# Fitting a nanobody to an AlkB-like domain from Triparma

A surface that mixes leucine and phenylalanine with serine, glutamine and charged residues poses a chemical problem: a binder must cover the greasy parts without stranding polar groups that water previously satisfied. The site considered here, on an alpha-ketoglutarate-dependent dioxygenase AlkB-like domain-containing protein from Triparma, was such a surface. All structures and binding outcomes were computed, not measured.

Target sequence: MMKNMNDPTSNLSQPIPGLFLIADFLTPDEESALIQNLLTESSPPFKLSNFNGPNFSKRWGVHCNLRDRRVNSPQHPLPSYLIELIEPKLSTLNNPKLQNWKMNEANAISYSKSQNHHLEDHVDDRFLSKEVICNLSLLGDCRMTFTRVKDSTKGLDKGKKGDEVKVLLKRRTLQVLTGEARYNYTHGIRNEDILGDERISITMRESPLTDNKK

Starting nanobody: QVQLVESGGGSVQAGGSLRLSCAASGYTSSIYVMGWFRQAPGKEREGVAALFVRSGTTYYADSVKGRFTVSLDNAKNTVYLQMNSLKPEDTALYYCAAIVVVRTGGGEELSGPYWGQGTQVTVSA

Predicted complex (target, then binder):
């Protein structure tokens, strides 16, 4: 069971096991500084991506190649401004699943509602990312759509969709995906669910390190 | 190539107003976001306001919210910062910045930030 540091679990009503929301995880000043660093950093640049939808994105840390199912050494190391902000805050959470979790990959996504940006419904690959996935919402709010599916690697009902649950992600909220939320629901963001017109998110993962190039 | 030309700085008494302008040129596609930063003596540079050009969405630091307004004149490719109810703590060198969209062989990407030279704002008590 994850133990929150007296943060409210969020104003959101959400019946999704394994999903945790830590509202006001960042202060307004911390959010502003992080946004400034993300936008002023030019290496790596934000690039238009059509993987999981159109949006501008950039990545740091180990590279997960879904086609080859490999995790490669980083071209761009995780930025110190992200690690130095996030690691101390996570270390104050008394949660067993986070105690040995260490991000080695992160990506930032900039969504613009007016440019028809979105995030396709998906489940993150089990091979290329361990269970715990953390996501920060910056700048604007969104609603993330969760849809229950069977384990995508098993069963005859793989394509059968359950009811959709929309979860409000307010700015400065940390979202932690574990358990059923991580593996038994797809998640995505439809264009109409980009509530602030502009949103930036940072997803942080622990990918298995495979150094095949010693 | 990308050029940002700032104007409108100066000295005013507390409670007064100033309007900063930043004209952008030399970009090949479009502007993604334009913004204003400031740096007071002995302090780190801080973001003041930003405008995402395609959506019109604006962002403000808490210290200026309600007093400052950023706007864009698309015909002139000029962003403005209207500063009202100025306080001595608003005294700083104000910079314009822009991030532009460029097309590469692999698609679109964001390029920048590109910076202006800064314009001084001084607010006397």
């Amino acid at each position: 069971m994850m133990k929150n540091m007296n943060d409210p679990t969020s104003n959101l009503s959400q019946p999704i096991p394994g999903l945790f929301l830590i509202a006001d995880f960042l202060t307004p000043d911390e959010e502003s500084a992080l946004i400034q660093n993300l936008l002023t950093e030019s290496s790596p640049p934000f690039k238009l991506s059509n993987f999981n939808g159109p949006n501008f994105s950039k990545r740091w840390g180990v590279h997960c190649n879904l086609r080859d199912r490999r995790v490669n050494s980083p071209q761009h190391p995780l930025p110190s401004y992200l690690i130095e902000l996030i690691e101390p805050k996570l270390s104050t959470l008394n949660n067993p699943k986070l105690q040995n979790w260490k991000m080695n990959e992160a990506n930032a996504i900039s969504y613009s509602k007016s440019q028809n940006h979105h995030l396709e419904d998906h489940v993150d690959d089990r091979f290329l990312s361990k269970e715990v996935i953390c996501n920060l919402s910056l700048l604007g709010d969104c609603r993330m759509t969760f849809t229950r599916v069977k384990d995508s690697t098993k069963g005859l009902d793989k394509g059968k969709k359950g009811d959709e649950v929309k979860v409000l992600l307010k700015r400065r909220t940390l979202q932690v995906l574990t358990g059923e939320a991580r593996y038994n629901y797809t998640h995505g963001i439809r264009n109409e669910d980009i509530l602030g017109d502009e949103r930036i998110s940072i997803t942080m993962r622990e990918s298995p390190l495979t150094d095949n190039k010693k | 190539q990308v050029q940002l030309v700032e104007s409108g700085g100066g000295s005013v008494q507390a409670g007064g107003s100033l309007r900063l302008s930043c004209a952008a040129s030399g970009y090949t596609s479009s502007i993604y976001v334009m913004g204003w930063f400031r740096q007071a003596p002995g302090k780190e540079r801080e973001g003041v306001a930003a405008l995402f050009v395609r959506s019109g969405t604006t962002y403000y630091a808490d210290s200026v919210k309600g007093r400052f307004t950023v706007s864009l004149d698309n015909a002139k490719n000029t962003v403005y910062l209207q500063m009202n109810s100025l306080k001595p703590e608003d005294t700083a060198l104000y910079y314009c910045a822009a991030i532009v969209v460029v097309r590469t062989g692999g698609g679109e990407e964001l390029s920048g930030p590109y910076w202006g030279q800064g314009t001084q704002v001084t607010v006397s008590a």

Residues are numbered sequentially along each chain, not by an antibody scheme. Every substitution was made in the binder, and each variant was built on and compared with the best design so far.

## Thr57→Tyr

Thr57, in the binding loop CDR2, rested against target Glu198. With tyrosine there, the model expected binding to hold about level, and the substitution was not kept. The ring reached target Leu139 and hydrogen-bonded to its backbone, while binder Tyr59 gained a hydrogen bond to target Ser32. Extra contacts evidently did not guarantee a gain.

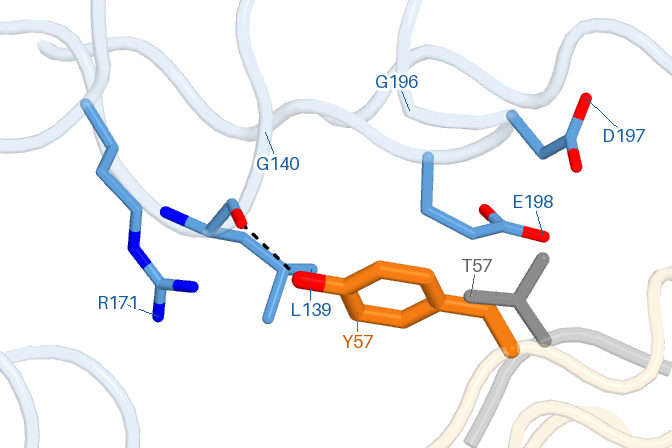
Thr57→Tyr near target Leu139 and Glu198, with the old side chain gray, the new one orange and target residues blue. In every panel, a dashed line is a polar contact in that particular model; the discussion ignores those that don't recur across predictions.

## Tyr32→Arg and Leu110→Ile

Tyr32 in CDR1 touched target Phe56 and hydrogen-bonded to target Ser110. The binder's Leu110, in CDR3, lay against target Phe46 and Phe56 and made a backbone-to-backbone hydrogen bond with Phe46. Predicted affinity dropped sharply. No reliable pose emerged; disturbed aromatic packing was a plausible cause, but neither substitution could be singled out.

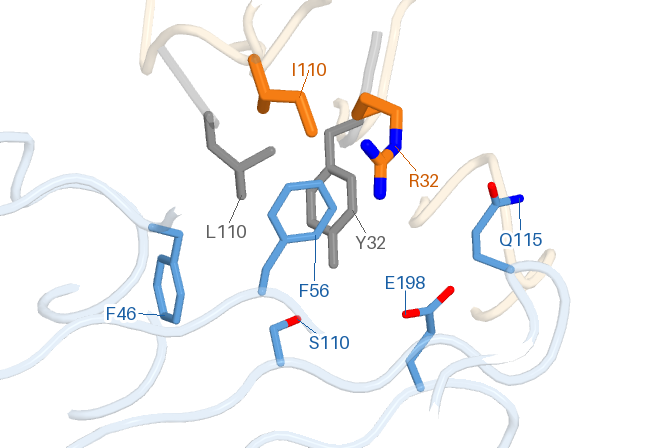
Leu110→Ile and Tyr32→Arg overlaid on the earlier pose, near target Phe46, Phe56 and Ser110.

## Leu110→Met and Pro113→Thr

This variant changed the same leucine along with CDR3's Pro113, which sat against target Thr40. The pair was predicted to reduce affinity, and the binder's placement became uncertain. Both replacements were more flexible than the originals, which may have loosened the loop.

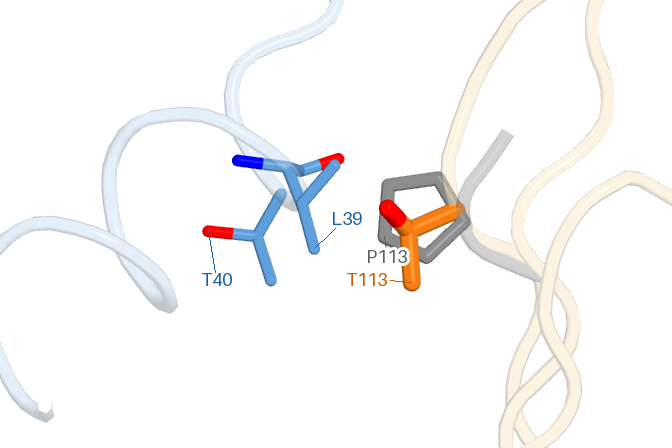
Pro113→Thr overlaid on the earlier pose, near target Leu39 and Thr40.

## Pro113→Ile

Here the proline against target Thr40 was replaced alone. Computationally, the variant bound far less favorably than the best design so far, and it had no dependable pose. Isoleucine is also nonpolar, so proline's compact shape or its restraint of the backbone probably mattered.

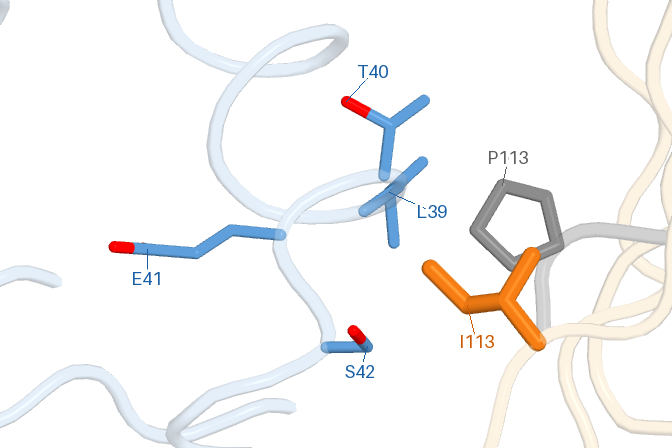
Pro113→Ile near target Leu39, Thr40 and Ser42.

## Tyr59→Glu

Tyr59 in CDR2 leaned on target Leu139. Glutamate left the modelled binding about as strong as before and was not retained. It still touched Leu139 and formed a salt bridge with target Arg171, while binder Phe52 gained contact with target Leu39. The cost of stripping water from the charges may have offset their attraction.

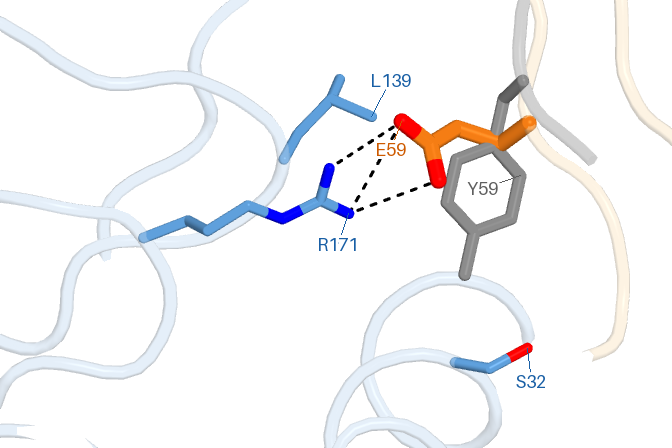
Tyr59→Glu near target Ser32, Leu139 and Arg171.

## Leu110→Val

The leucine against target Phe46 and Phe56 was now changed by itself. The predicted outcome was a large loss, with no trustworthy pose. Valine is shorter and branches next to the backbone, so it probably could not fill the same space while preserving the backbone pairing.

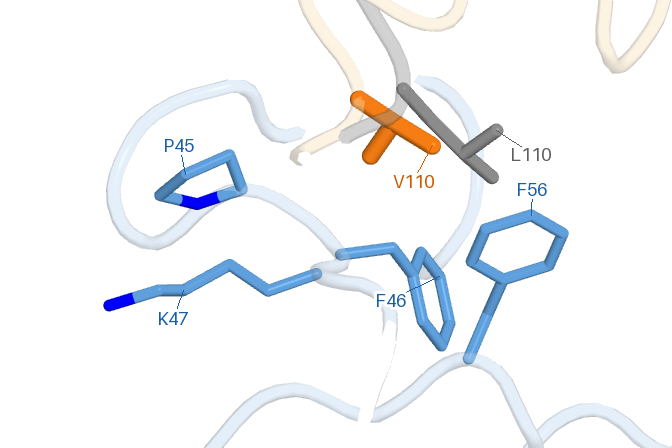
Leu110→Val near target Phe46 and Phe56.

## Ser55→His

Ser55 in CDR2 nestled against target Glu198 and hydrogen-bonded to it. With histidine, the model expected binding to fall steeply and could not place the binder reliably. A bulky ring was probably unable to reproduce the small hydroxyl's close approach.

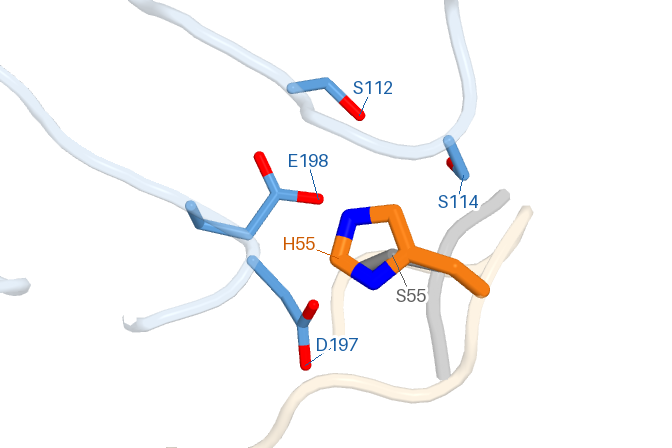
Ser55→His overlaid on the earlier pose, near target Asp197 and Glu198.

## Arg54→Ser

Arg54 in CDR2 lay along target Gln115 and hydrogen-bonded to it. Predicted affinity went up with serine, making this the best design so far. Ser54 still touched Gln115 but hydrogen-bonded to target Ser114 instead. Binder Tyr59 and Trp115 also gained contacts with target Glu198 and Thr40, respectively. The short side chain may have let the loop settle without the cost of immobilizing an arginine.

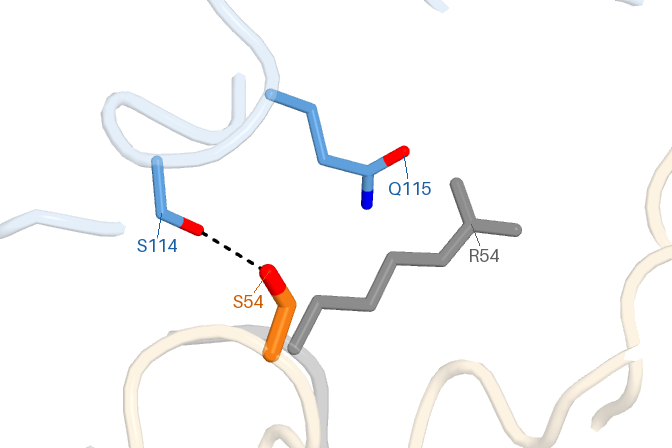
Arg54→Ser near target Ser114 and Gln115.

## Pro113→Arg

With Ser54 carried forward, the proline beside target Thr40 became arginine. This was computed to be strongly affinity-reducing, and the pose was unresolved. Since nonpolar and charged replacements had both fared poorly, loss of the proline itself seemed the likeliest cause.

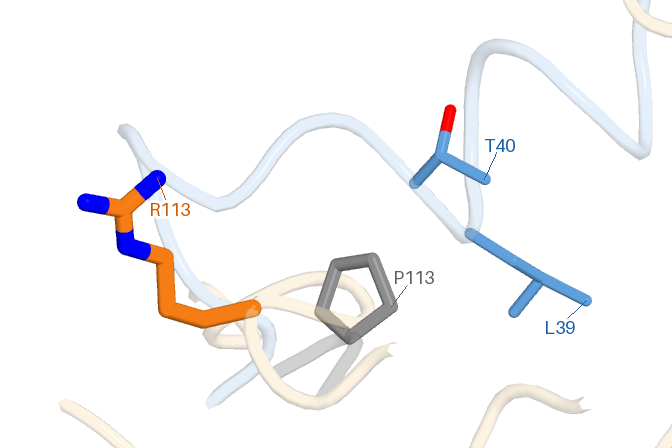
Pro113→Arg overlaid on the earlier pose, near target Leu39 and Thr40.

## Tyr59→Glu and Gly112→Asp

Tyr59 now touched target Leu139 and Glu198 and hydrogen-bonded to the backbone of target Gly196; CDR3's Gly112 only grazed target Ser42. Computationally, the variant bound comparably to the best design so far and was set aside. Glu59 again paired with target Arg171, and Asp112 hydrogen-bonded to Ser42. However, binder Arg45 lost a backbone hydrogen bond to target Gln36, and binder Trp115 left target Thr40, so gains and losses may have cancelled.

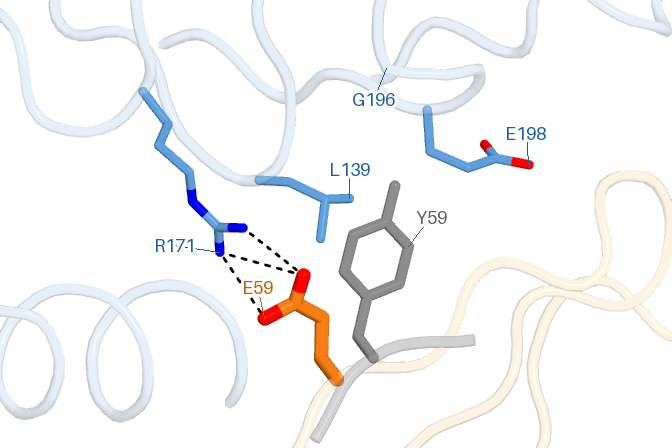
Tyr59→Glu near target Leu139, Arg171, Gly196 and Glu198.

## Ser54→Glu and Leu110→Ile

Ser54 hydrogen-bonded to target Ser114 and touched target Gln115, while binder Leu110 met target Phe46 and Phe56. The substitutions rendered the binder much weaker in the prediction, without a credible pose. Isoleucine branches next to the backbone as valine does, making it a suspect, although Glu54 could also have contributed.

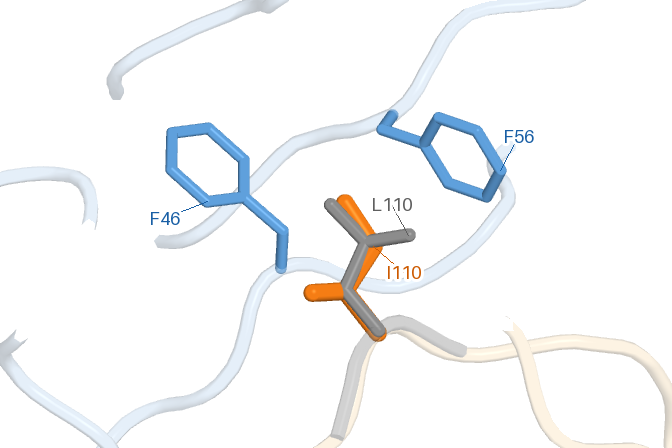
Leu110→Ile near target Phe46 and Phe56.

## Gly112→Arg

The glycine skimming target Ser42 was next replaced alone. The predicted outcome was an improvement, and this became the best design so far. Arg112 also scarcely reached Ser42, while binder Arg45, Tyr59 and Trp115 lost contacts with target Gln36, Glu198 and Thr40, respectively. The contacts did not explain the gain.

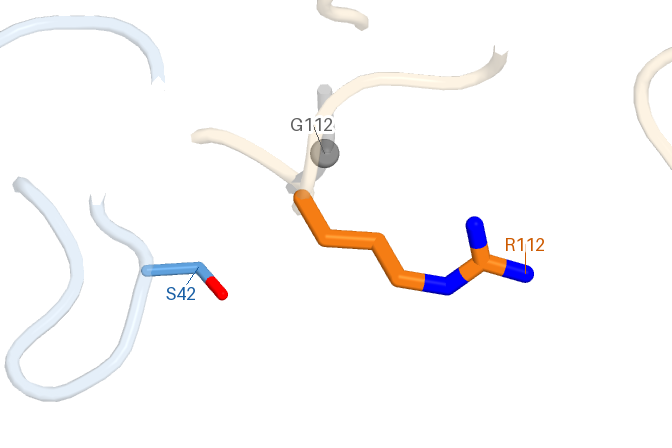
Gly112→Arg near target Ser42.

## Val53→Thr and Arg112→Gly

Val53 in CDR2 had no consistent target contact, and Arg112 only brushed target Ser42. For this pair, the model expected binding to fall. The contacts at both positions stayed essentially the same. Undoing the previous gain could account for the decline, but an effect of Thr53 could not be excluded.

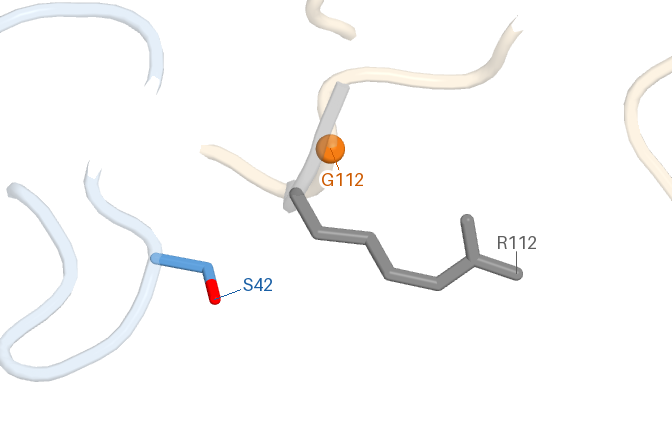
Arg112→Gly near target Ser42.

## Thr57→Glu

Still carrying Ser54 and Arg112, the binder received glutamate in place of the threonine against target Glu198. Predicted affinity went far down. Glu57 pressed against target Asp197 and Glu198, with its charge close to Asp197. Because the larger tyrosine had been tolerated, repulsion was a likelier explanation than size.

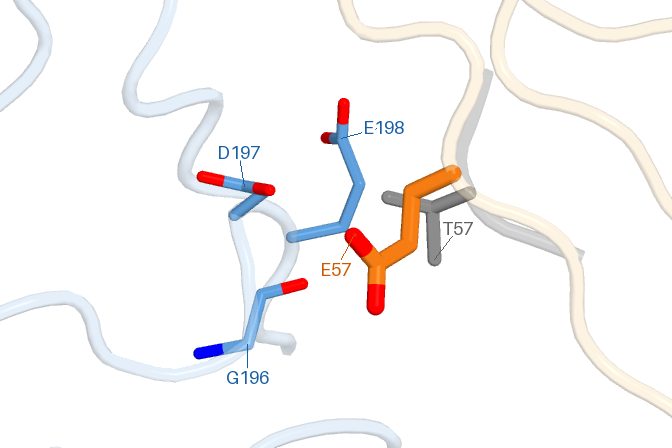
Thr57→Glu near target Gly196, Asp197 and Glu198.

## Ser55→Tyr

Tyrosine replaced the serine that hydrogen-bonded to target Glu198. The change was predicted to reduce affinity greatly. Tyr55 spread across target Ser112, Ser114, Asp197 and Glu198, but its hydrogen bond went to Ser112. Broader contact apparently could not replace serine's close bond to the carboxylate.

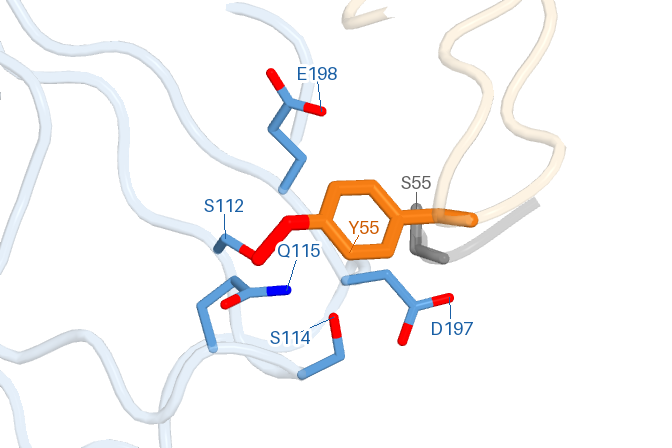
Ser55→Tyr near target Ser112, Ser114, Asp197 and Glu198.

## Tyr32→His and Tyr59→Ile

Tyr32 touched target Phe56 and hydrogen-bonded to target Ser110. Tyr59 now lay against target Ser32, Ile35 and Leu139, hydrogen-bonding to the Ser32 backbone. Computationally, the variant bound more favorably and became the best design so far.

His32 made only glancing contact with target Phe56, Ser112 and Gln115, and Ile59 kept just Leu139. Meanwhile, binder Thr57 reached Leu139 and framework Asp62 met target Asp29. Smaller side chains may have allowed a better overall fit, but neither substitution could be credited alone.

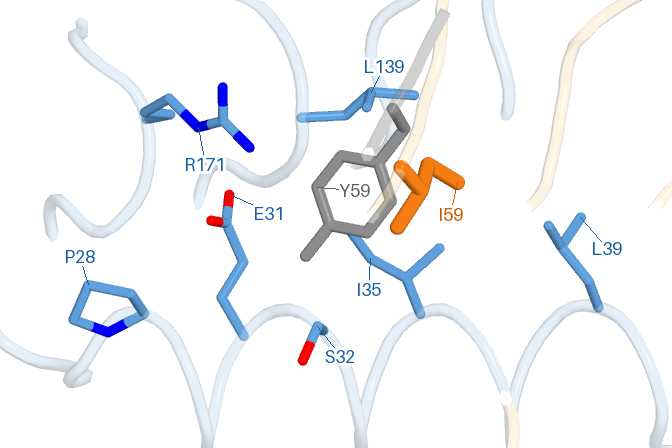
Tyr59→Ile near target Ser32, Ile35 and Leu139.

## Ser55→Glu

In this updated design, Ser55 still hydrogen-bonded to target Glu198. Glutamate rendered the modelled binding weaker. Glu55 bonded to target Ser114 instead and brought its charge close to target Asp197. Repulsion may have contributed, but the common feature of all three replacements was a larger side chain displacing serine's hydroxyl.

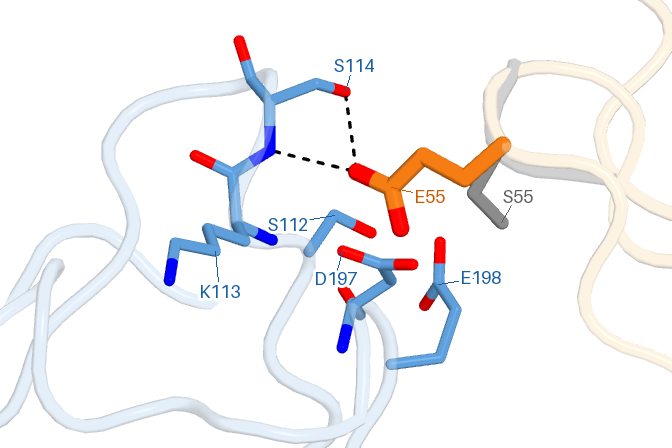
Ser55→Glu near target Ser114, Asp197 and Glu198.

## The resulting design

The best design overall carried Tyr32→His, Arg54→Ser, Tyr59→Ile and Gly112→Arg. It was predicted to bind far better than the starting nanobody, with a confidently modelled interface.

Final sequence: QVQLVESGGGSVQAGGSLRLSCAASGYTSSIHVMGWFRQAPGKEREGVAALFVSSGTTIYADSVKGRFTVSLDNAKNTVYLQMNSLKPEDTALYYCAAIVVVRTGGGEELSRPYWGQGTQVTVSA

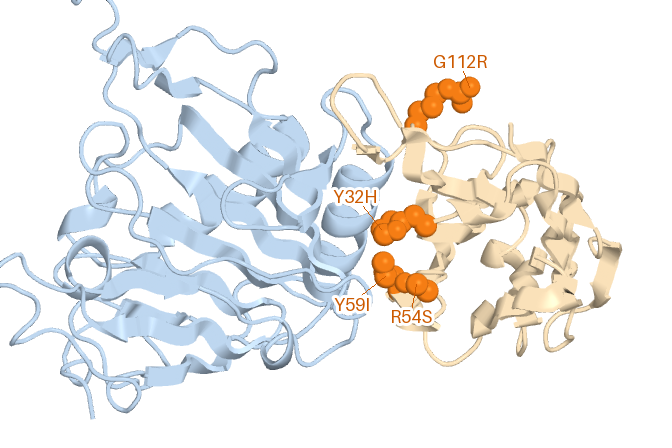
The final complex, with the target pale blue, the binder pale orange and side chains that differ from the start as orange spheres.

## What this target wants from a binder

In CDR3, the predictions favored leucine at 110 against target Phe46 and Phe56, and proline at 113 against target Thr40. Every variant that changed either fared worse. Backbone hydrogen bonds from binder Leu110 and Glu108 to target Phe46 and Leu48 appeared to anchor this loop. Binder Ile99 on target Leu39, Phe52 on target Leu139 and Glu198, and the Gly47 backbone on target Gln36 also contributed contacts, but were never varied.

In CDR2, the predictions favored a small hydroxyl at 55 for target Glu198, serine over arginine at 54, and an uncharged residue at 57. Position 59 was more permissive, with every residue tried touching target Leu139; isoleucine there was favored in combination with His32. Arginine was preferred to glycine at binder position 112, for reasons the contacts left open.

The predictions argued against branching next to the backbone at 110, replacing Pro113, adding bulk at 55, and placing glutamate beside target Asp197 and Glu198. A new hydrogen bond or salt bridge was not, by itself, a reason to expect tighter binding.